Student: The target is the Derepression protein from Enterobacteriaceae: MANRKQRQRRAQADRIHTQTEINRRLHRAHSLALFLPSDLHRLPYGPMPLWLPSVLDYIADDIGDIQRLLNQPAHTR

The starting antibody Fv is: VH: EVQLQQSGTVLARPGTSVKMSCKASGYTFTDYRMHWVKQRPGQGLEWIGSIKPENGFANYKQKFKGKAKLTAVTSASTAYMEVNSLTNEDSAVYYCTRRYRSGYFDYWGQGTLVTVSA VL: DIQMTQTTSSLSASLGDRVTIGCRASQDINKELNWYQQKPDGAVRLLIYYASYLASGVPSRFSGSGSGTHFSLTISNLEQEDIGTYFCHQEFSHLFTFGSGTKLEIK

The two are predicted to dock like this:
């Protein structure tokens, strides 16, 4: 029936959107973290760079939202 | 409804400070970061920094470190920005905006105009 | 920092036209690109997020596309209320940057 197929397509679209929101955060956080060791190794010995807490905070936000997205209940229609 | 209500226009002299407010309503204030954006007359948008209201931790674009100070009072659902040592370069409209989770700026305040003149 | 370039600073179009506004990033930002509209009175709202998702309450005549370094915002069937300035914004990195804006006027 057209209404049943439309509900199935909406449910799949919601699942694909959730997967997209997870994957975009994974990709962004991985990219930022990937360059941190080399950026840190180029710094002279001394106090922690002021930008490091900011980038870690950004990565932490992405990880927190990934966890939320993974643990949210199945969508109701 | 989500609303961000900003404080009114400020006329200030060079060398002074201004503290502006952004009162949030319609959502749980501590669940979302508050961001601040500067726009000089006839110019584009420039990100200043953000604050996590839950713990008061603020991040700043490098040029605004020491120039702007972000704070939040969770009991009043209000974020604040103080800009010190005002010069003509600080004359701008300042927006607060909420970042929806780790996504996008979904709601914006109406802006606070700051004019610095002798 | 990731630089965002909007080479067209202003454009003029007629009611009912289809207009396209471009935005270029100085490095690959995947689809971490948002579009905002600033009305002449200064009010700002989100139009598009993650390059192509329409924000809540935004008319379907707005659409976004692109990935990597080249992005576009398209407004079909231009209306008077679409007057304003359009900004792209990257959130791939923690240091957010905006394009310089494209001012849209109705002739």
């Amino acid at each position: 029936m057209a209404n049943r197929k439309q509900r199935q397509r909406r449910a799949q679209a919601d699942r694909i959107h959730t997967q997209t929101e997870i994957n975009r955060r994974l990709h962004r956080a991985h990219s930022l973290a990937l360059f941190l060791p080399s950026d840190l190794h180029r710094l002279p010995y001394g106090p922690m760079p002021l930008w490091l807490p900011s980038v870690l905070d950004y990565i932490a936000d992405d990880i927190g939202d990934i966890q939320r997205l993974l643990n949210q209940p199945a969508h109701t229609r | 409804e989500v609303q961000l209500q900003q404080s009114g226009t400020v006329l200030a002299r060079p060398g002074t400070s201004v503290k502006m407010s952004c009162k949030a309503s319609g959502y749980t204030f501590t669940d979302y970061r508050m961001h601040w954006v500067k726009q000089r007359p006839g110019q584009g948008l420039e990100w200043i920094g953000s604050i996590k209201p839950e713990n008061g931790f603020a991040n700043y674009k490098q040029k605004f470190k020491g120039k702007a100070k972000l704070t939040a009072v969770t009991s009043a659902s209000t974020a604040y920005m103080e800009v010190n040592s005002l010069t003509n370069e600080d004359s701008a409209v300042y927006y607060c905006t909420r970042r929806y989770r780790s996504g996008y700026f979904d709601y914006w305040g109406q802006g606070t105009l700051v004019t610095v003149s002798a | 920092d990731i630089q965002m370039t909007q080479t067209t600073s202003s454009l003029s179009a007629s009611l009912g036209d289809r207009v396209t506004i471009g935005c270029r990033a100085s490095q690959d930002i995947n689809k971490e690109l948002n579009w905002y509209q600033q009305k002449p009175d200064g009010a700002v709202r989100l139009l598009i997020y993650y390059a192509s998702y329409l924000a809540s309450g935004v008319p379907s005549r707005f659409s976004g596309s692109g990935s990597g370094t080249h992005f576009s915002l398209t407004i079909s069937n231009l209306e008077q209320e679409d007057i304003g300035t359009y900004f792209c914004h990257q959130e791939f990195s923690h240091l957010f940057t905006f394009g310089s804006g494209t001012k849209l006027e109705i002739k």

Tutor: Every structure and outcome here is a computed view of the interface, not a laboratory measurement.

Student: I number each chain sequentially, marking the binder's heavy and light chains H: and L: and leaving target residues bare. Say we engineer H:S102→A + L:F92→V + L:S93→I. Gain, loss, or no real change in binding?

Tutor: A large predicted loss. H:S102 hydrogen-bonds to R25, D62 and D65 through a hydroxyl that alanine lacks. L:F92 rests against S31, while L:S93 only grazes the target. The variant has no reliable placement, so the missing hydroxyl is just one suspect. The starting design remains the current lead.

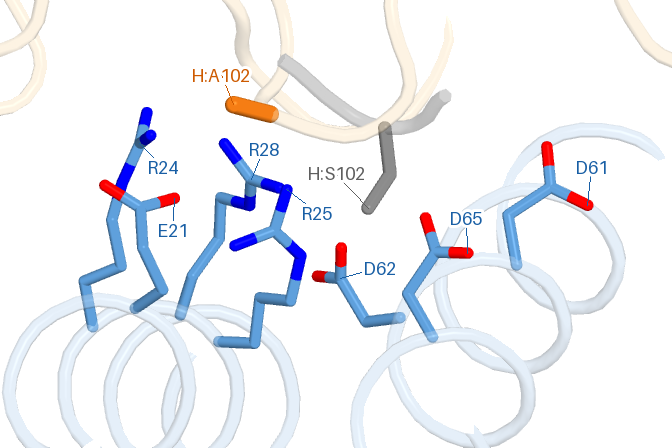
H:S102→A is overlaid on the earlier pose near R25, D62 and D65, with the old side chain gray, the new one orange and target residues blue. In every panel, a dashed line is a polar contact in that particular model; some don't hold up in repeat predictions, and the text doesn't count them.

Student: How does H:R33→L alter recognition of the target?

Tutor: Predicted recognition worsens sharply. H:R33 forms salt bridges with D57 and D61, and with leucine no dependable pose emerges. A hydrocarbon side chain probably leaves those carboxylates without a polar partner.

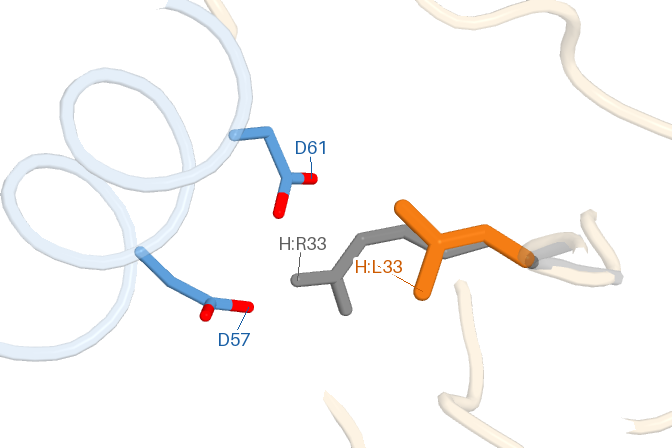
H:R33→L is overlaid on the earlier pose beside D57 and D61.

Student: How does H:S102→G + H:G103→R + L:Y50→R bind compared with the current lead?

Tutor: Far more weakly, by prediction, and its position is uncertain. It gives up the serine hydroxyl and the L:Y50 ring that lies against T20 and R24. It also adds arginines near R24 and R25, which may repel them.

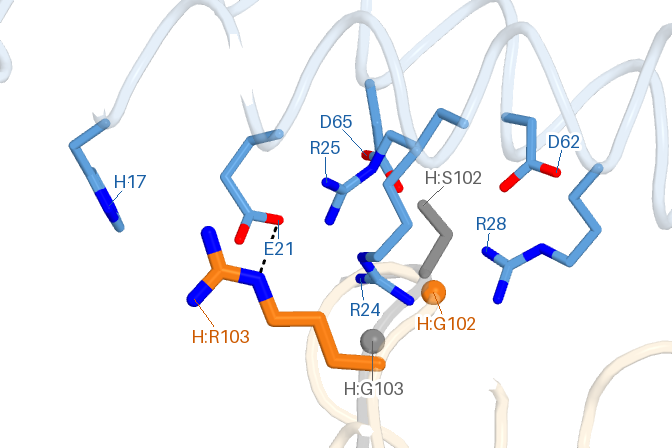
H:S102→G + H:G103→R is shown with R24, R25, R28 and D65.

Student: If we make L:I29→V + L:E91→N + L:H94→F, do we lose affinity?

Tutor: Yes, predicted affinity falls. Neutral asparagine cannot keep the salt bridge from L:E91 to R24, and phenylalanine replaces a polar ring nestled against S54, V55 and Y58. L:I29 has no lasting contact. Without a trustworthy pose, the cause stays open.

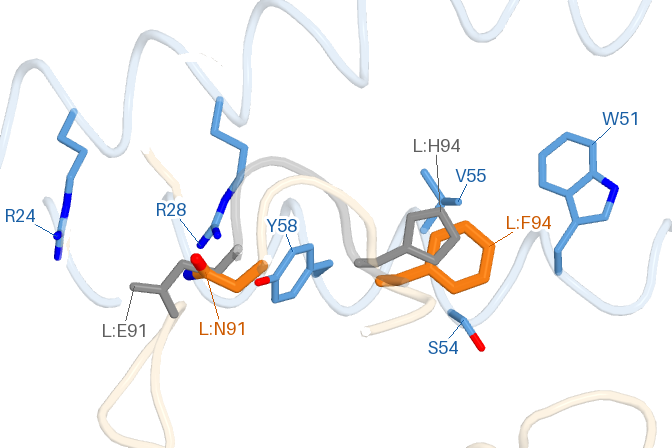
L:H94→F + L:E91→N is shown with R24, R28, S54 and Y58.

Student: Does H:F57→G + H:S102→T + L:F96→G favour or disfavour binding?

Tutor: It strongly disfavours predicted binding, leaving no settled pose. Glycine removes the L:F96 ring from Y58, and threonine's extra methyl may crowd the hydrogen bonds at H:102. H:F57 makes no steady contact, though glycine could loosen its loop.

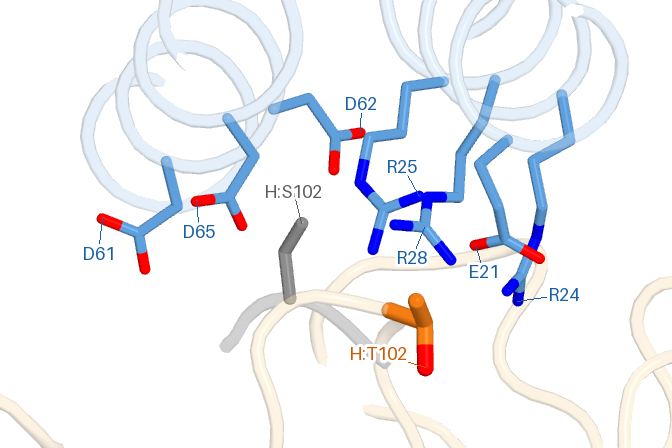
H:S102→T is overlaid on the earlier pose near R25, R28, D62 and D65.

Student: If the current lead acquires L:H94→F alone, which way does binding move?

Tutor: Far downward, the prediction says, with no reliable placement. Phenylalanine is still aromatic but lacks histidine's nitrogens, so the patch at S54, V55 and Y58 may prefer a ring with some polarity.

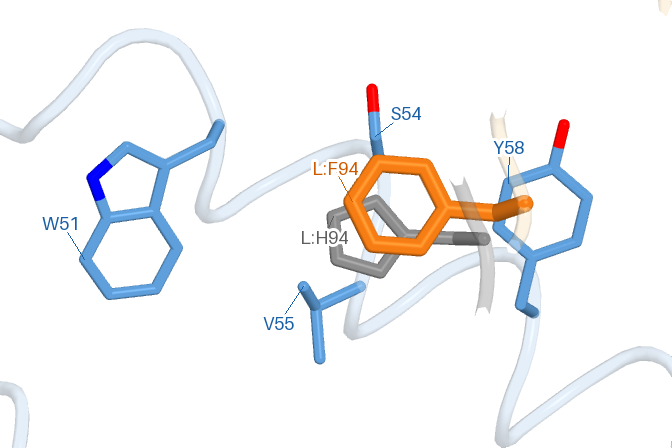
L:H94→F is shown with W51, S54, V55 and Y58.

Student: Say we introduce H:G103→D + L:Y50→Q + L:E91→F. Gain, loss, or neither?

Tutor: A large predicted loss. The ring against T20 and R24 goes, as does the acid paired with R24. Aspartate might suit nearby R25, but could strain a loop built around glycine. No convincing pose separates these possibilities.

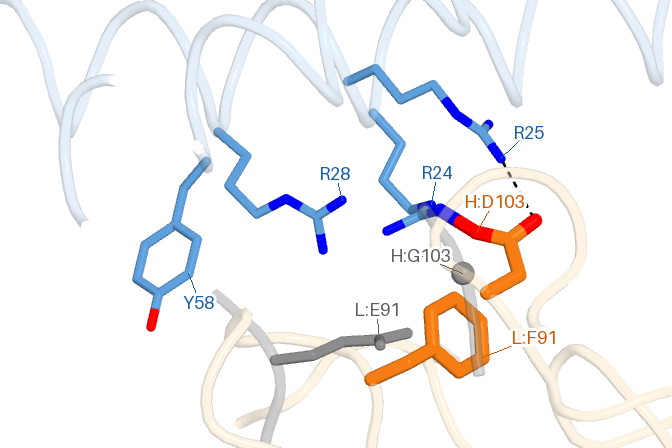
L:E91→F + H:G103→D is shown with R24, R25, R28 and Y58.

Student: What does L:E91→D do to recognition?

Tutor: Predicted recognition improves. In this CDR-L3 position, glutamate forms a salt bridge only with R24. The shorter aspartate pairs with both R24 and R28 and keeps the backbone hydrogen bonds to R28 and Y58. Elsewhere, H:R101 gains a salt bridge to D65, while H:S102 loses its bond to D62. The same charge seems better placed, and this becomes the current lead.

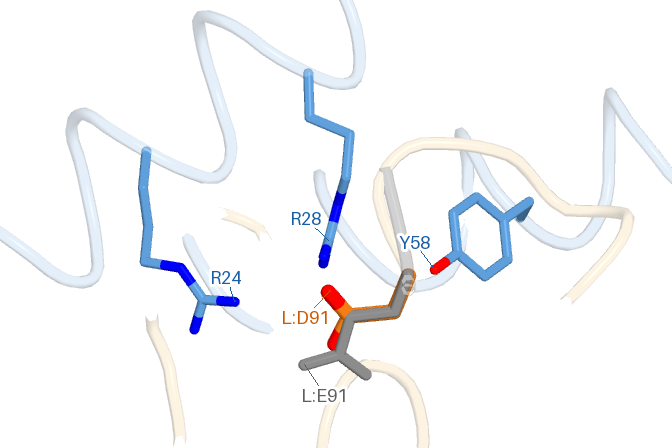
L:E91→D is shown with R24, R28 and Y58.

Student: How does L:K31→G bind compared with that lead?

Tutor: Much more weakly, in the prediction, and without a dependable pose. L:K31 has no steady target contact, so the contacts do not explain this.

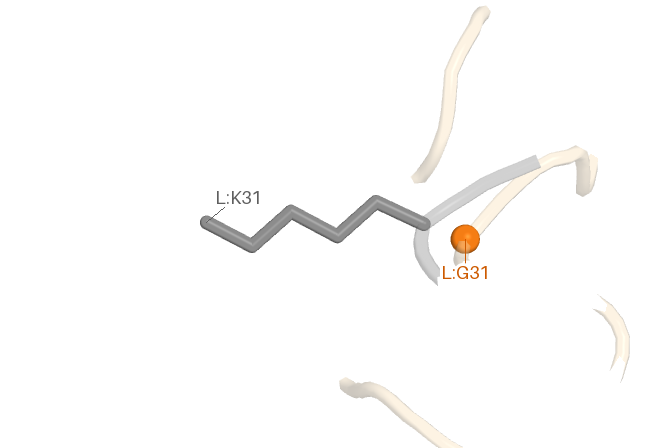
L:K31→G is shown with no target residue close enough to draw.

Student: If we make H:R33→Q + L:K31→G + L:Y50→W, do we lose affinity?

Tutor: No, we gain predicted affinity. The pose shifts, and the broader L:W50 ring in CDR-L2 covers H17 and E21 as well as T20 and R24. L:G31 makes a backbone hydrogen bond to R24. H:Q33 trades two salt bridges for a hydrogen bond to D61, but H:K52 now pairs with D57 and D61, and H:R99 with D61, which may compensate.

No single change can take the credit, and L:K31→G shows that a change harmful alone can belong to a helpful combination. All three carry forward.

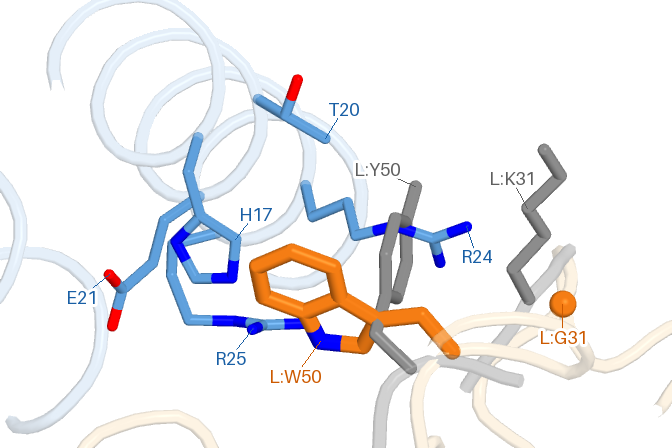
L:Y50→W + L:K31→G is shown with H17, T20, E21 and R24.

Student: Does H:K52→R + H:R101→L + L:N30→D favour binding or disfavour it?

Tutor: It heavily disfavours modelled binding. H:R52 keeps both salt bridges, and H:L101 removes a like charge beside R68 while reaching L69. But L:D30 loses asparagine's hydrogen bonds with R24 and H27, and as the pose shifts, H:R99 stops packing against Y58. Those losses may outweigh any relief from repulsion.

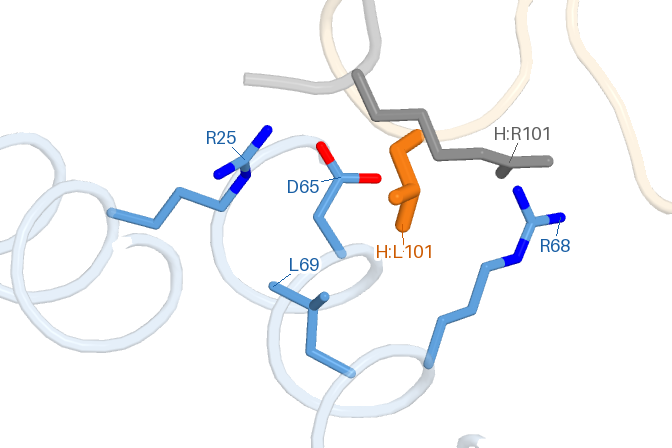
H:R101→L is shown with R25, D65, R68 and L69.

Student: Suppose the current lead acquires H:R101→L + L:Y49→F + L:D91→Y. Where does binding go?

Tutor: Steeply downward, by prediction. L:Y91 bonds to E21 but abandons aspartate's links to R28 and Y58. In the framework, L:F49 loses tyrosine's hydrogen bond and packing with H17. H:L101 again reaches L69 in a shifted pose, though neither trial isolates its effect.

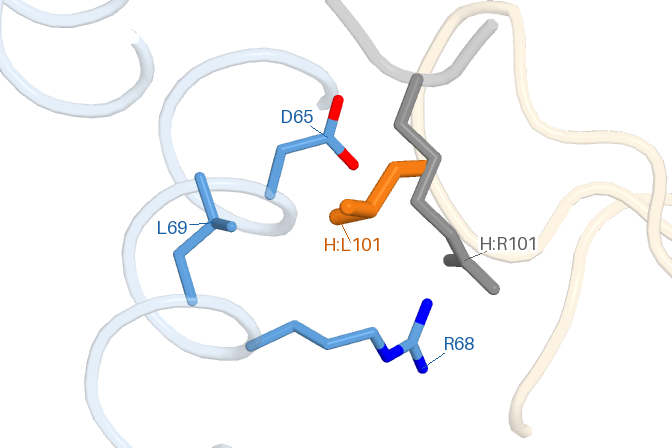
H:R101→L is shown with D65, R68 and L69.

Student: Say we engineer H:F105→L + L:N30→F + L:H94→Y. Gain, loss, or no real change?

Tutor: A predicted gain. L:F30 lies against H27, giving up a hydrogen bond there but keeping the backbone bond to R24. L:Y94 covers S54, V55 and Y58 as histidine does, which fits a preference for a polar ring. H:L105, like its predecessor, has no steady contact. Hydrogen bonds also form from H:R99 to Y58 and from H:S102 to D65. Which change matters most is unresolved, and all three enter the current lead.

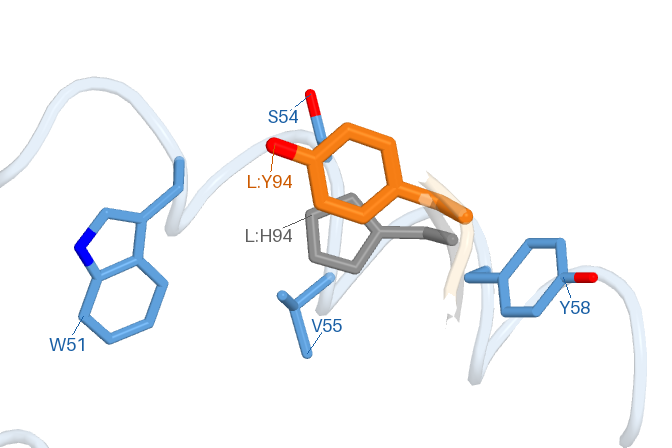
L:H94→Y is shown with W51, S54, V55 and Y58.

Student: How does L:F30→I + L:Y94→Q + L:F96→L alter recognition?

Tutor: Computed recognition worsens greatly. L:I30 still touches H27 but loses the bond to R24, and L:L96 scarcely reaches Y58. L:Q94 keeps its neighbours and even adds a hydrogen bond to S54, which apparently cannot offset the removal of three aromatic rings.

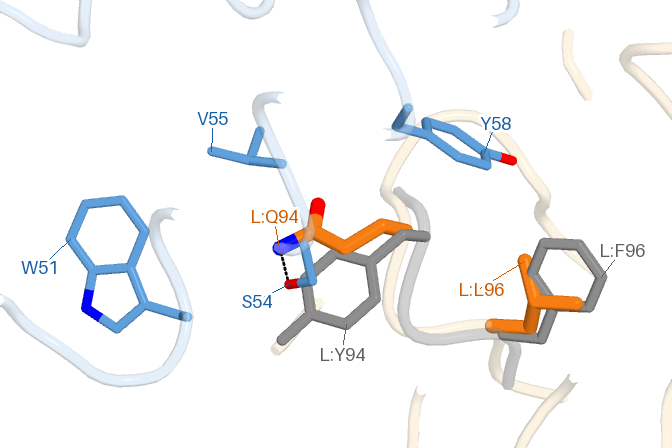
L:Y94→Q + L:F96→L is shown with S54, V55 and Y58.

Student: Describe how H:R99→P + L:D91→P + L:Y94→E binds relative to the current lead.

Tutor: It is expected to bind far more weakly, with no credible pose. All three original residues contact Y58, and H:R99 and L:D91 form salt bridges with D61 and R28 respectively. Prolines remove those charges and may distort both CDR3 loops.

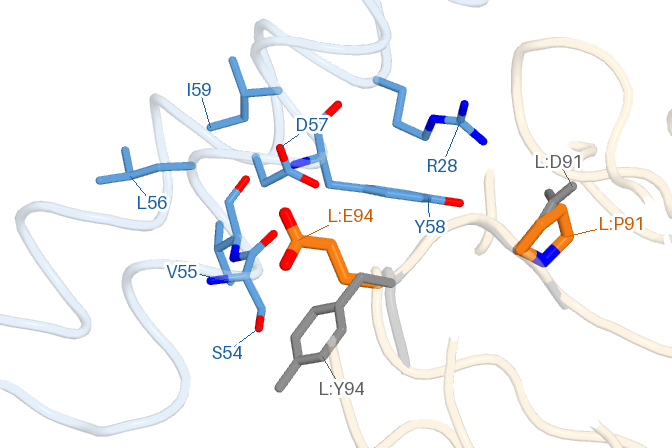
L:Y94→E + L:D91→P is overlaid on the earlier pose near R28, S54, V55 and Y58.

Student: Does H:Y100→R + L:E32→Y + L:D91→Y cost us affinity?

Tutor: Yes, predicted affinity falls a long way. H:R100 loses tyrosine's hold on E21. The new tyrosines still touch the target, but cannot replace the salt bridges from L:E32 to R24, R25 and R28, or from L:D91 to R28. That arginine cluster probably needs its countercharges.

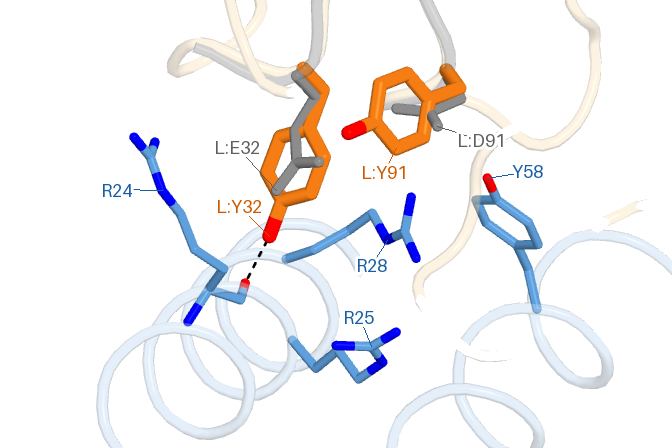
L:E32→Y + L:D91→Y is shown with R24, R25, R28 and Y58.

Student: Does H:R99→L + H:S102→G + L:Y53→P favour or disfavour binding?

Tutor: It strongly disfavours predicted binding. H:L99 removes a positive charge near R28 but lets go of Y58 and D61. H:G102 keeps the backbone bond to R28 while losing D65, and L:P53 no longer rests on H17. The lost contacts seem to cost more than the repulsion does.

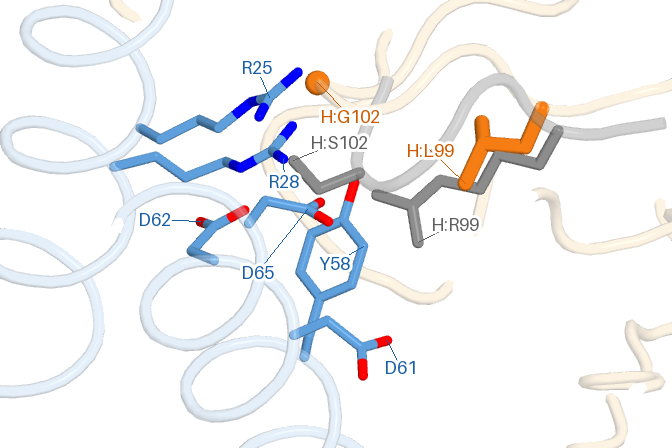
H:S102→G + H:R99→L is shown with R28, Y58, D61 and D65.

Student: Which design is best overall?

Tutor: The current lead, predicted to bind far better than the start. It carries H:R33→Q + H:F105→L + L:N30→F + L:K31→G + L:Y50→W + L:E91→D + L:H94→Y, giving: VH: EVQLQQSGTVLARPGTSVKMSCKASGYTFTDYQMHWVKQRPGQGLEWIGSIKPENGFANYKQKFKGKAKLTAVTSASTAYMEVNSLTNEDSAVYYCTRRYRSGYLDYWGQGTLVTVSA VL: DIQMTQTTSSLSASLGDRVTIGCRASQDIFGELNWYQQKPDGAVRLLIYWASYLASGVPSRFSGSGSGTHFSLTISNLEQEDIGTYFCHQDFSYLFTFGSGTKLEIK

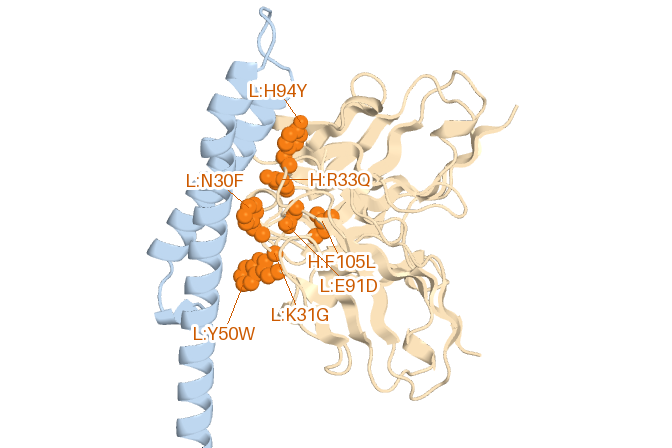
The final complex shows the target in pale blue and the binder in pale orange, with side chains that differ from the start as orange spheres.

Student: So what does this target want from a binder?

Tutor: The predictions favour matching two oppositely charged patches. Acids at L:32 and L:91, preferably aspartate at the latter, face the cluster of R24, R25 and R28. Basic H:K52 and H:R99, with polar H:Q33, serve the D57 and D61 patch, while small H:S102 links R28 and D65.

Around these, they favour aromatics: L:W50 across H17, T20, E21 and R24, tyrosines at L:49 and L:53 on H17, H:Y100 on E21, L:F30 on H27, and L:Y94 and L:F96 on Y58.

They argue against leucine at H:33, phenylalanine at L:94 and glycine at L:31 as lone changes. Less certainly, since the changes come in groups, they also discourage neutralising the light-chain acids, replacing H:R99 or H:S102, and stripping the rings around Y58.